# Mutating a nanobody against a Telluribacter LytTR protein

The target is a LytTR family DNA-binding domain-containing protein from Telluribacter, or possibly one domain of it: MHLYPSVSTPKVPSVHVGAHTHVNPNTIVRMVALRNYTQLFFTDRKSFIVSRTLKYLEETLQPYGNFVRINRHESVNELYVKKCLKSGVVILRDESRIVPSRRRAKKTFEYFNGVQRLY

The starting binder is a nanobody of 118 residues: QVQLQESGGGLVQPGGSLRLSCIASGRTSGILQMGWFRQVPGKERTFVSGIKMRSGKTYYVNSVKGRFTISRDRAKNTVYLQMNSLKPEDTAVYYCAALGYGSPDYYWGQGTQVTVSS

Structure prediction before any mutation:
């Protein structure tokens, strides 16, 4: 029995997000629009700001990860959602609270609670 | 904890068709997205197509739009890639990929060779 098998792993996809920076999209916890810029928050590094709009980043990153728009200024990575309250408030694994726009509240709740039945 | 098994690769002439299948097993209830990447020797894997497991929404790299169609059979934890109007530049190893809770890294299959040659 081999206790520590050595296996060559595939290269993890990296995506250019701006500022000459490539990241694994699934280390991004959430993205916050700041006028014409977007702040990216990560599990494994300090946040930083890029000169790309939230919409642009969502479109660029969708093939690689699951980013969900909660309100006008904020998208979250579904990997890091702990739960979604009936009000539509999204609780992340770091206990951050993301409040949906009024118009999105019901749809946000239905989105996160519909998938819990996929097992 | 997710295992992926591809099938359906092969040799085909330009203009031909192939259908790839990928079966997921293991802890499949947490899969958020499945899809296909391809790799040409000496280059990195690149995105081909994906499908969001919650919404069913599909995504394609521009070079395959209109020619490739991704679909899923949720009951069988299987995704398919129908590849029509194949071109020599589609020649690559095609890898099934899955993204789910518990890891920021994709789960990968072992790959299936697609060769388009006249």
């Amino acid at each position: 029995m081999h206790l520590y098998p050595s296996v060559s792993t595939p290269k993890v996809p990296s995506v250019h997000v701006g500022a000459h920076t490539h990241v694994n999209p699934n280390t991004i916890v959430r993205m916050v629009a700041l006028r014409n810029y977007t702040q990216l928050f990560f599990t494994d590094r300090k946040s930083f700001i890029v000169s790309r709009t939230l919409k642009y980043l969502e479109e660029t990153l969708q093939p690689y990860g699951n980013f969900v728009r909660i309100n006008r200024h904020e998208s979250v990575n579904e990997l890091y959602v702990k739960k979604c309250l009936k009000s539509g408030v999204v609780i992340l694994r770091d206990e951050s609270r993301i409040v949906p726009s009024r118009r999105r509240a019901k749809k946000t709740f239905e989105y996160f609670n519909g998938v819990q039945r996929l097992y | 904890q997710v295992q992926l098994q591809e099938s359906g690769g092969g040799l085909v002439q330009p203009g031909g068709s192939l259908r790839l299948s990928c079966i997921a097993s293991g802890r499949t209830s947490g899969i958020l997205q499945m899809g296909w990447f391809r790799q040409v020797p000496g280059k990195e894997r690149t995105f081909v197509s994906g499908i969001k497991m919650r919404s069913g929404k599909t995504y394609y790299v521009n070079s395959v739009k209109g020619r490739f169609t991704i679909s899923r059979d949720r009951a069988k934890n299987t995704v398919y890639l129908q590849m029509n109007s194949l071109k020599p530049e589609d020649t690559a190893v095609y890898y099934c990929a899955a993204l789910g809770y518990g890891s920021p890294d994709y789960y990968w299959g072992q790959g299936t060779q697609v060769t388009v040659s006249s």

The site is made mostly of target loops. The nanobody's framework covers target Pro10, Pro13, Pro63 and Tyr64, while its binding loops, CDR1 to CDR3, reach target Asn26, Gln62 through Asn66, Glu78, Leu79, Tyr111 and Phe112. Numbering is sequential along each chain, not by an antibody scheme.

All structures and binding outcomes here are computed predictions, and none is measured in an experiment. Each mutant is built from and compared with the reference, the best design so far, which is initially the starting nanobody. Mutations are always in the binder.

## Ser29 to Thr and Leu32 to Phe

How would you characterise the impact of Ser29 to Thr and Leu32 to Phe on the bound state?

It is predicted to be severely destabilised, so the reference stays. Leu32 in CDR1 rests against target Glu78 and Leu79, while Ser29 has no lasting contact. The mutant cannot be placed reliably on the target. A phenyl ring may be too bulky for the leucine's space, though the two mutations are not tested separately.

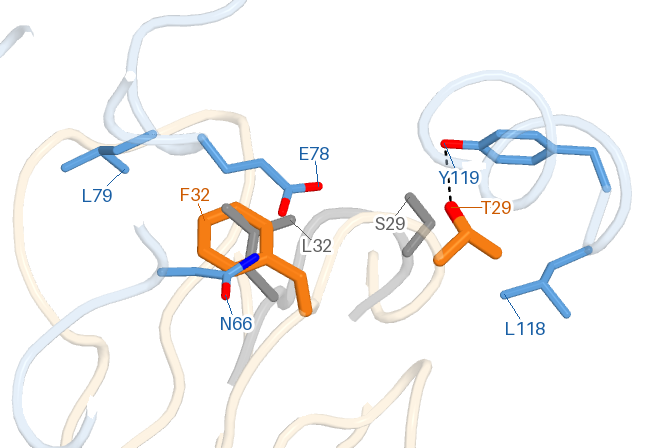
Leu32 to Phe and Ser29 to Thr, with old side chains gray, new ones orange, and target residues including Glu78 and Leu79 blue. Throughout, dashed lines are the polar contacts of just the one model drawn; the text follows the consensus of the predictions, so the two can differ.

## Arg54 to Lys and Tyr106 to Ile

Is binding impaired by Arg54 to Lys and Tyr106 to Ile?

Yes, predicted binding is badly impaired, and no trustworthy complex emerges. Arg54 in CDR2 forms a salt bridge with target Glu78 and hydrogen bonds to the target backbone at Tyr111 and Phe112. Tyr106 in CDR3 lies against target Pro13 and Tyr64, bonding to the latter's backbone. Lysine keeps the charge but offers fewer hydrogen bonds, and isoleucine has no hydroxyl, so either could be responsible.

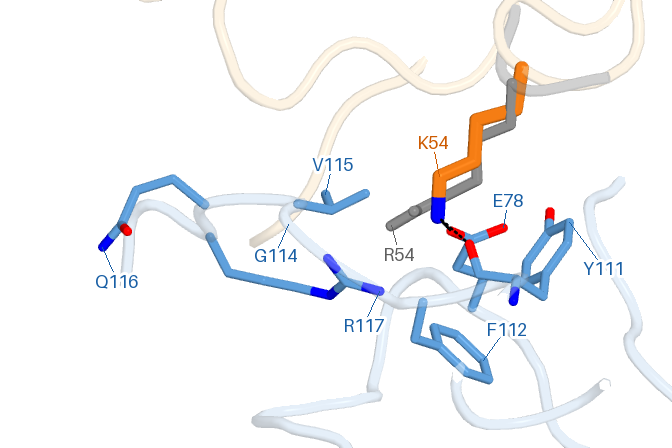
Arg54 to Lys, with target Glu78, Tyr111 and Phe112.

## Leu99 to Val and Gly100 to Thr

Is Leu99 to Val with Gly100 to Thr a neutral change as far as binding goes?

No, it is predicted to be detrimental. Leu99 in CDR3 spans target Asn26 and Leu79, whereas valine, presumably too short, keeps only Leu79. Thr100 merely grazes that residue, as glycine does. New hydrogen bonds to target Gln62 and Val81 appear, but binder Phe37 and Arg54 each lose some packing.

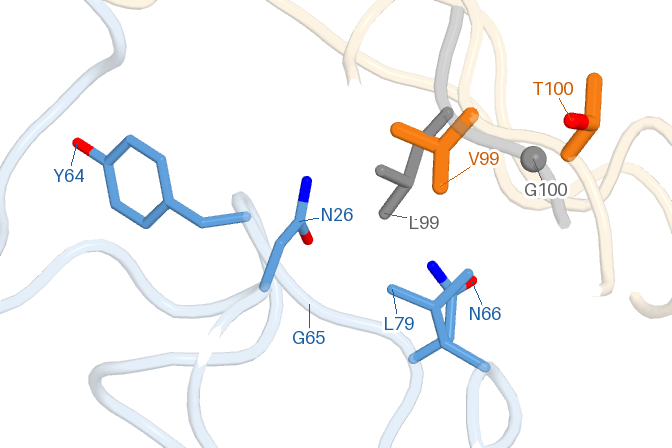
Leu99 to Val and Gly100 to Thr, with target Asn26 and Leu79.

## Gln33 to Ile and Asp105 to Asn

In your opinion, do Gln33 to Ile and Asp105 to Asn push affinity up or down?

Down, by the prediction. Gln33 in CDR1 hydrogen bonds to the backbone of target Pro63, and isoleucine trades this for packing against target Gly65 and Asn66. Position 105 in CDR3 loses its charge and stays peripheral, brushing target Asn24. The trade may be a poor one, even though binder Lys52 gains a bond to target Gln62.

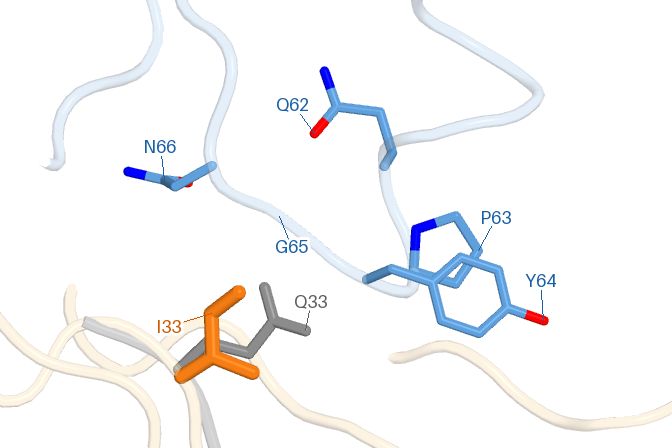
Gln33 to Ile, with target Gln62 through Asn66.

## Ser29 to Tyr and Pro104 to Ala

Can you tell me whether Ser29 to Tyr with Pro104 to Ala improves or worsens binding?

It worsens predicted binding. Tyr29 only skims target Tyr119, and Ala104 keeps proline's packing and backbone hydrogen bond with target Asn26. Binder Arg54 loses its packing against target Glu78, but the local contacts explain little. Proline's rigidity may help shape CDR3.

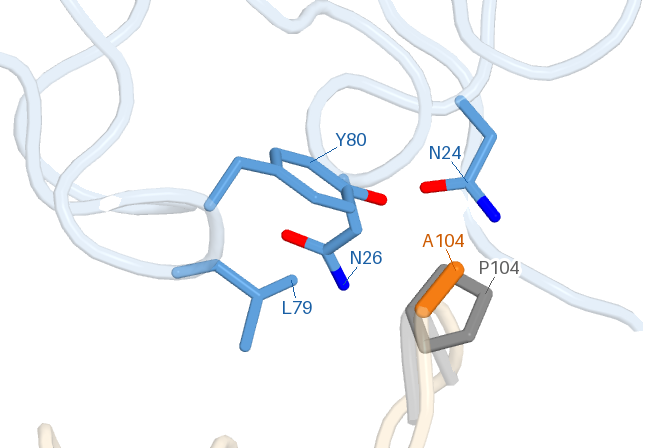
Pro104 to Ala, with target Asn24, Asn26, Leu79 and Tyr80.

## Gln33 to Leu and Asp105 to Glu

What do Gln33 to Leu and Asp105 to Glu do to the bound state?

They stabilise it in the prediction, and this mutant becomes the reference. Leu33 gives up the bond to target Pro63 and settles against target Tyr64 and Gly65. Glu105, one carbon longer than aspartate, makes fuller contact with target Val12. Binder Lys52 again bonds to target Gln62, so that bond alone cannot explain the gain. Leucine's shape, glutamate's reach or both may distinguish this pair from Ile33 with Asn105.

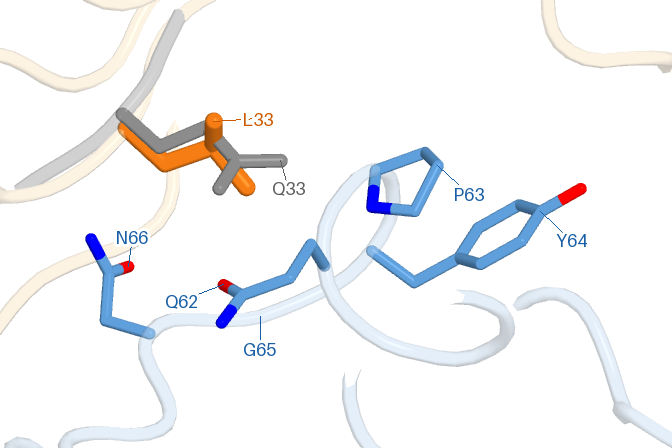
Gln33 to Leu, with target Pro63, Tyr64 and Gly65.

## Leu33 to Met and Ser103 to Asn

Do Leu33 to Met and Ser103 to Asn impair binding?

Yes, modelled binding is impaired. Methionine meets target Pro63 instead of Tyr64 and Gly65, while position 103 in CDR3 still hardly reaches target Leu79. Binder Leu32 loses a backbone bond to target Asn66, and binder Phe37 loses its packing with target Tyr64, suggesting a looser fit along this loop.

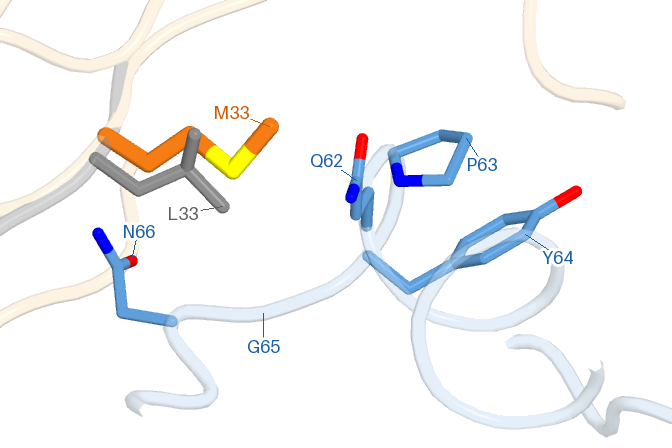
Leu33 to Met, with target Gln62 through Asn66.

## Leu33 to Thr and Tyr106 to Val

Are Leu33 to Thr and Tyr106 to Val neutral for binding?

No, they are predicted to be highly detrimental, leaving the binding mode uncertain. In the reference, Leu33 covers target Tyr64 and Gly65, and Tyr106 bonds to the backbone of that same Tyr64. Shortening both side chains probably removes two holds on one loop.

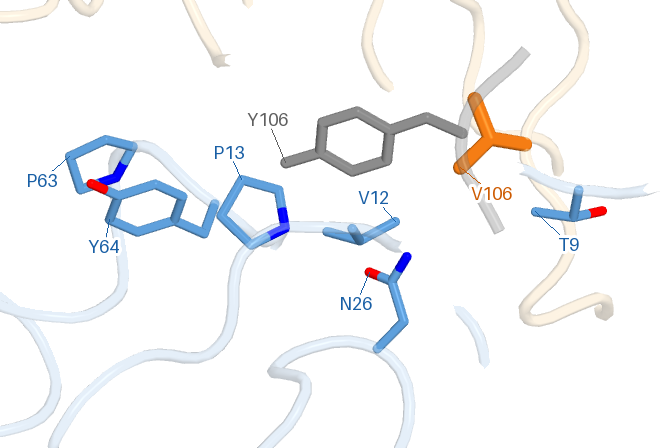
Tyr106 to Val, with target Val12, Pro13 and Tyr64.

## Tyr59 to Phe and Pro104 to Leu

Which way would you say Tyr59 to Phe and Pro104 to Leu move affinity?

Sharply down in the prediction, with no dependable bound structure. Tyr59 in CDR2 lies against target Gln62 and Pro63, and Pro104 against target Asn26. Phenylalanine removes only a hydroxyl, whereas leucine adds bulk and frees the backbone, making it the likelier, though unproven, cause.

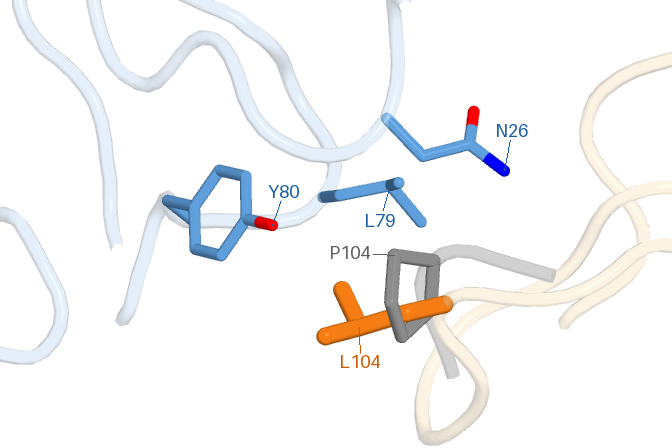
Pro104 to Leu, with target Asn26, Leu79 and Tyr80.

## Tyr101 to Phe and Ser103 to Arg

Do Tyr101 to Phe and Ser103 to Arg improve or worsen binding?

They are expected to worsen it. Tyr101 in CDR3 presses against target Glu78 and Leu79, but phenylalanine only brushes target Leu79 and Arg93. Arg103 adds charge without finding a partner. Packing also thins at target Tyr64 and Gly65, so the disturbance seems to spread beyond CDR3.

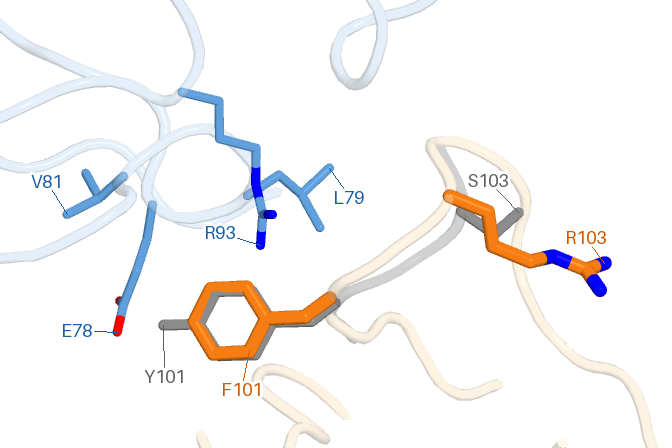
Tyr101 to Phe and Ser103 to Arg, with target Glu78, Leu79 and Arg93.

## Tyr59 to His and Tyr101 to Asn

How do Tyr59 to His and Tyr101 to Asn affect the bound state?

Its predicted stability is about the same, and the reference is kept. His59 holds target Gln62 but not Pro63, and Asn101 retains only a faint contact with target Leu79. The nanobody shifts, and its framework Trp108 gains a hydrogen bond to the backbone of target Pro10, which may offset the lost packing.

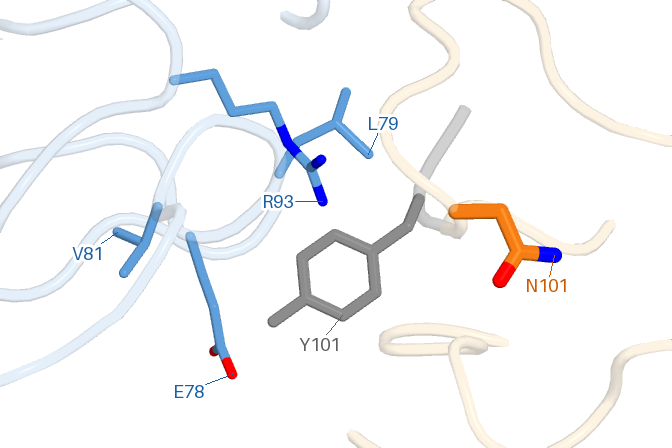
Tyr101 to Asn, with target Glu78, Leu79, Val81 and Arg93.

## Leu32 to Gly and Tyr101 to His

Is binding impaired by Leu32 to Gly and Tyr101 to His?

Yes, severely in the prediction, which finds no convincing placement. Leu32 and Tyr101 both cover target Glu78 and Leu79 in the reference. Removing one side chain and making the other smaller and more polar probably leaves that patch exposed.

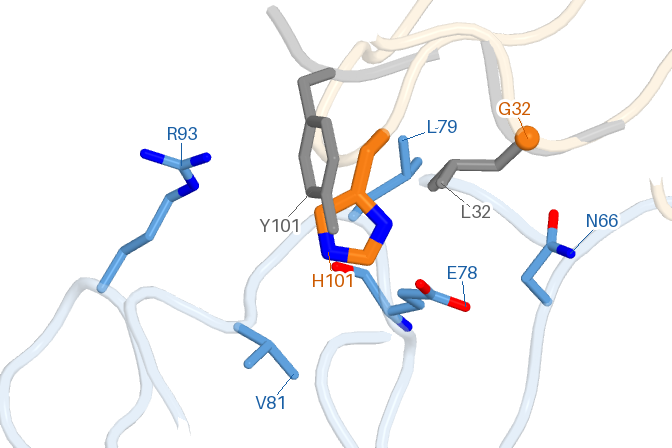
Leu32 to Gly and Tyr101 to His, overlaid on the reference pose, with target Asn66, Glu78 and Leu79.

## Ser55 to Thr and Gly56 to Asp

Is Ser55 to Thr with Gly56 to Asp a neutral change?

No, it is predicted to benefit binding, and both mutations join the reference. Neither original CDR2 residue has a stable contact. Thr55 now grazes target Tyr111, while Asp56 still has no regular partner. Neighbouring Arg54 gains packing with target Gln116, and binder Leu33 loses target Gly65. These contacts do not clearly explain the gain, which may come from the shape of CDR2.

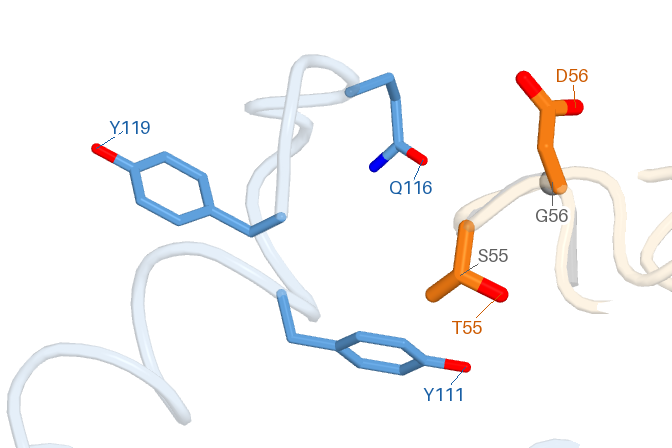
Ser55 to Thr and Gly56 to Asp, with target Tyr111, Gln116 and Tyr119.

## Leu32 to Gln and Tyr106 to Leu

Would you expect Leu32 to Gln and Tyr106 to Leu to raise or lower affinity?

They lower predicted affinity greatly, and the complex becomes uncertain. Leu32 sits against target Asn66 and Glu78, while Tyr106 meets target Val12 and bonds to the backbone of target Tyr64. Glutamine makes a nonpolar side chain polar, and leucine lacks tyrosine's hydroxyl, so both plausibly contribute.

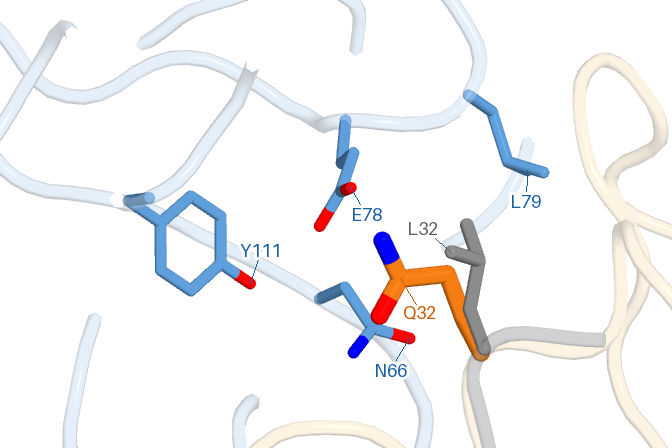
Leu32 to Gln, overlaid on the reference pose, with target Asn66, Glu78 and Leu79.

## Arg54 to Trp and Gly100 to Arg

Can you say whether Arg54 to Trp and Gly100 to Arg improve or worsen binding to the target?

They worsen it, as modelled. Tryptophan spreads over target Tyr111, Gly114, Val115 and Leu118, but forfeits the salt bridge to Glu78 and the bond to the Tyr111 backbone. Arg100 scarcely meets target Leu79. Binder Leu32 and Tyr101 also lose interactions with target Glu78, and new hydrogen bonds to target Asn66 and Leu118 apparently fail to compensate.

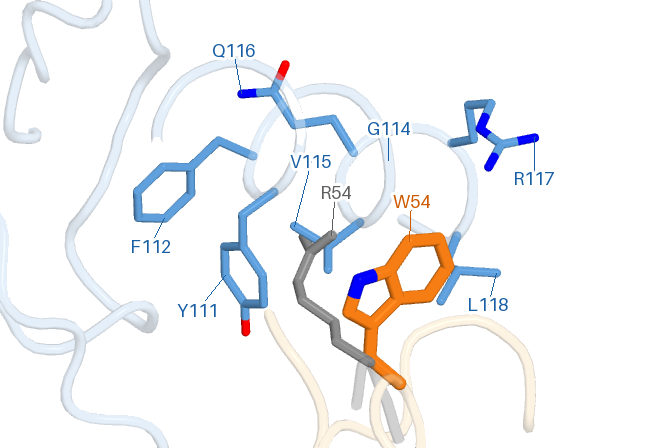
Arg54 to Trp, with target Tyr111, Gly114, Val115 and Leu118.

## Tyr101 to Ile and Pro104 to Leu

How would you describe the effect of Tyr101 to Ile and Pro104 to Leu on the bound state?

It is strongly destabilised in the prediction. Ile101 loses tyrosine's hydrogen bond to target Glu78 and most of its contact with Glu78 and Leu79. Leu104 keeps the backbone bond to target Asn26 and reaches target Leu79 and Tyr80, but binder Leu99 loses its packing against Asn26. The added bulk may unsettle CDR3.

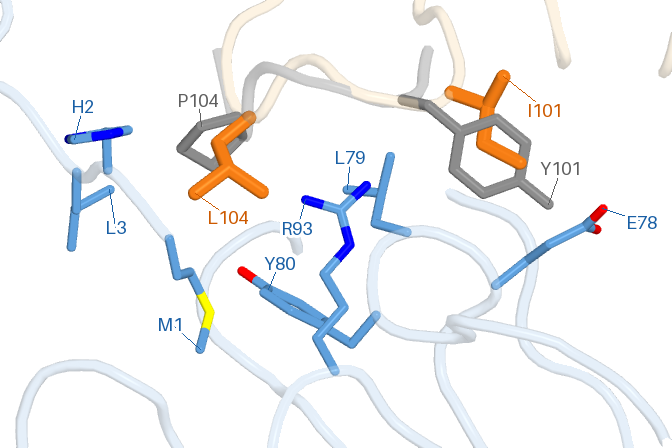
Tyr101 to Ile and Pro104 to Leu, with target Glu78, Leu79 and Tyr80.

## Ser29 to Asn and Gly100 to Leu

Does binding suffer from Ser29 to Asn and Gly100 to Leu?

Not at all; predicted binding is enhanced, and this mutant is the new reference. Asn29 only skims target Leu118, and Leu100, like glycine, only skims target Leu79. The benefit may be indirect: binder Arg54 gains packing with target Leu118, and binder Tyr101 moves its hydrogen bond from target Glu78 to the Val81 backbone. Binder Leu33 also switches from target Tyr64 to Gly65.

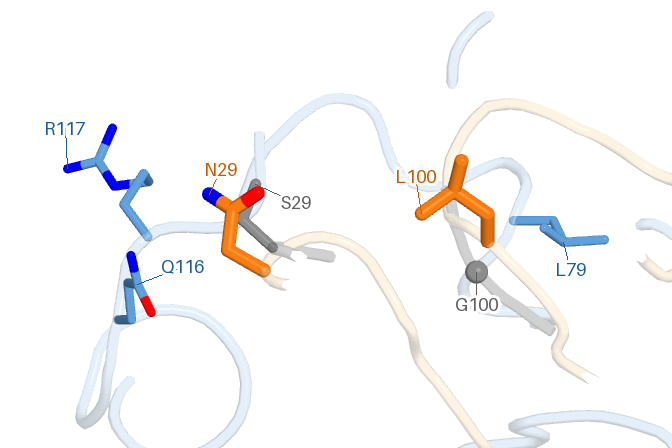
Ser29 to Asn and Gly100 to Leu, with target Leu79, Gln116 and Arg117.

## Arg54 to Tyr and Tyr101 to Phe

As far as binding goes, are Arg54 to Tyr and Tyr101 to Phe neutral?

No, they are computed to be very detrimental, with no reliable bound structure. Arg54 links target Glu78 to the target's C-terminal region, including Tyr111 and Tyr119, and uncharged tyrosine cannot reproduce its salt bridge. Phe101 lacks a hydroxyl to offer target Val81. Both losses may matter.

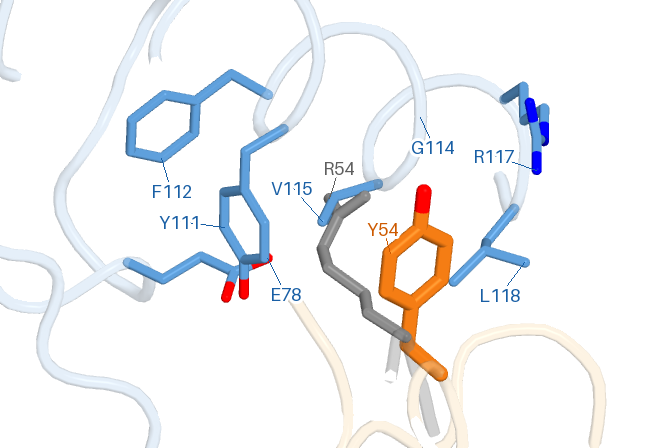
Arg54 to Tyr, with target Glu78, Tyr111, Phe112 and Leu118.

## Gly30 to Val and Tyr101 to Phe

In your view, do Gly30 to Val and Tyr101 to Phe send affinity up or down?

Far down, by the prediction. Val30 in CDR1 rests against target Tyr119, whereas glycine only brushes target Leu118. Phe101 keeps target Tyr119 but loses Glu78, Leu79 and the bond to Val81. Binder Leu32 and Leu99 also lose packing on this patch, suggesting that contact with the target's tail is a poor substitute.

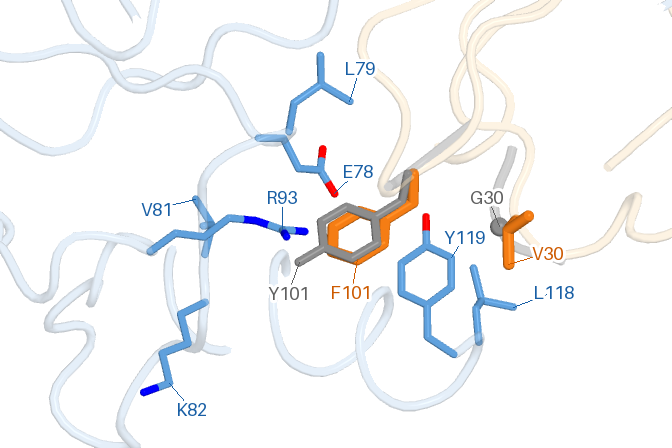
Gly30 to Val and Tyr101 to Phe, with target Glu78, Leu79, Val81 and Tyr119.

## The resulting design

The best design overall is the Ser29 to Asn and Gly100 to Leu mutant, which also carries Gln33 to Leu, Asp105 to Glu, Ser55 to Thr and Gly56 to Asp. It is predicted to bind far better than the starting nanobody, with a confidently modelled interface.

Its sequence is: QVQLQESGGGLVQPGGSLRLSCIASGRTNGILLMGWFRQVPGKERTFVSGIKMRTDKTYYVNSVKGRFTISRDRAKNTVYLQMNSLKPEDTAVYYCAALLYGSPEYYWGQGTQVTVSS

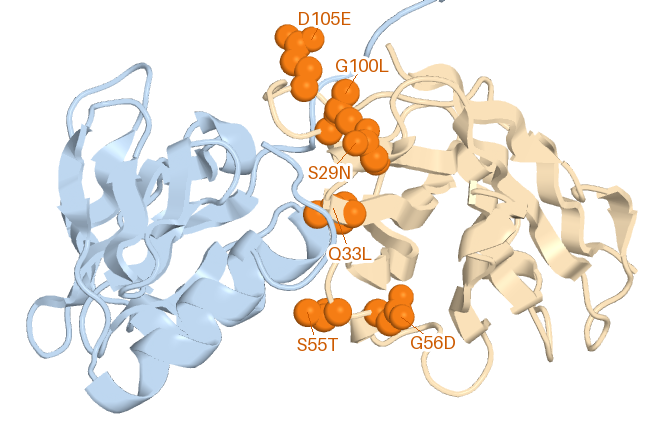
The whole final complex, with the target pale blue, the binder pale orange and side chains that differ from the start as orange spheres.

## What does this target want from a binder?

The predictions favour covering target Glu78 and Leu79 with leucines at binder positions 32 and 99 and tyrosine at 101, while Arg54 supplies a salt bridge and reaches the target's tail. Along target Gln62 through Asn66, they favour packing from Leu33 and hydrogen bonds to the target backbone from Lys52 and Tyr106. Binder Pro104 holds target Asn26, and the framework's Phe37, Arg45, Phe47 and Trp108, never mutated here, cover the target's prolines and Tyr64.

Predicted gains come largely from the margins, with Asn29, Thr55, Asp56, Leu100 and Glu105. The predictions argue against replacing Leu32, Arg54 or Pro104, shortening Leu99, or putting an aliphatic residue at 106. Phenylalanine at 101 appears only in poorer mutants, although asparagine there is tolerated alongside His59 in a shifted pose. Because every mutant carries a pair of mutations, each preference for a single residue remains an inference.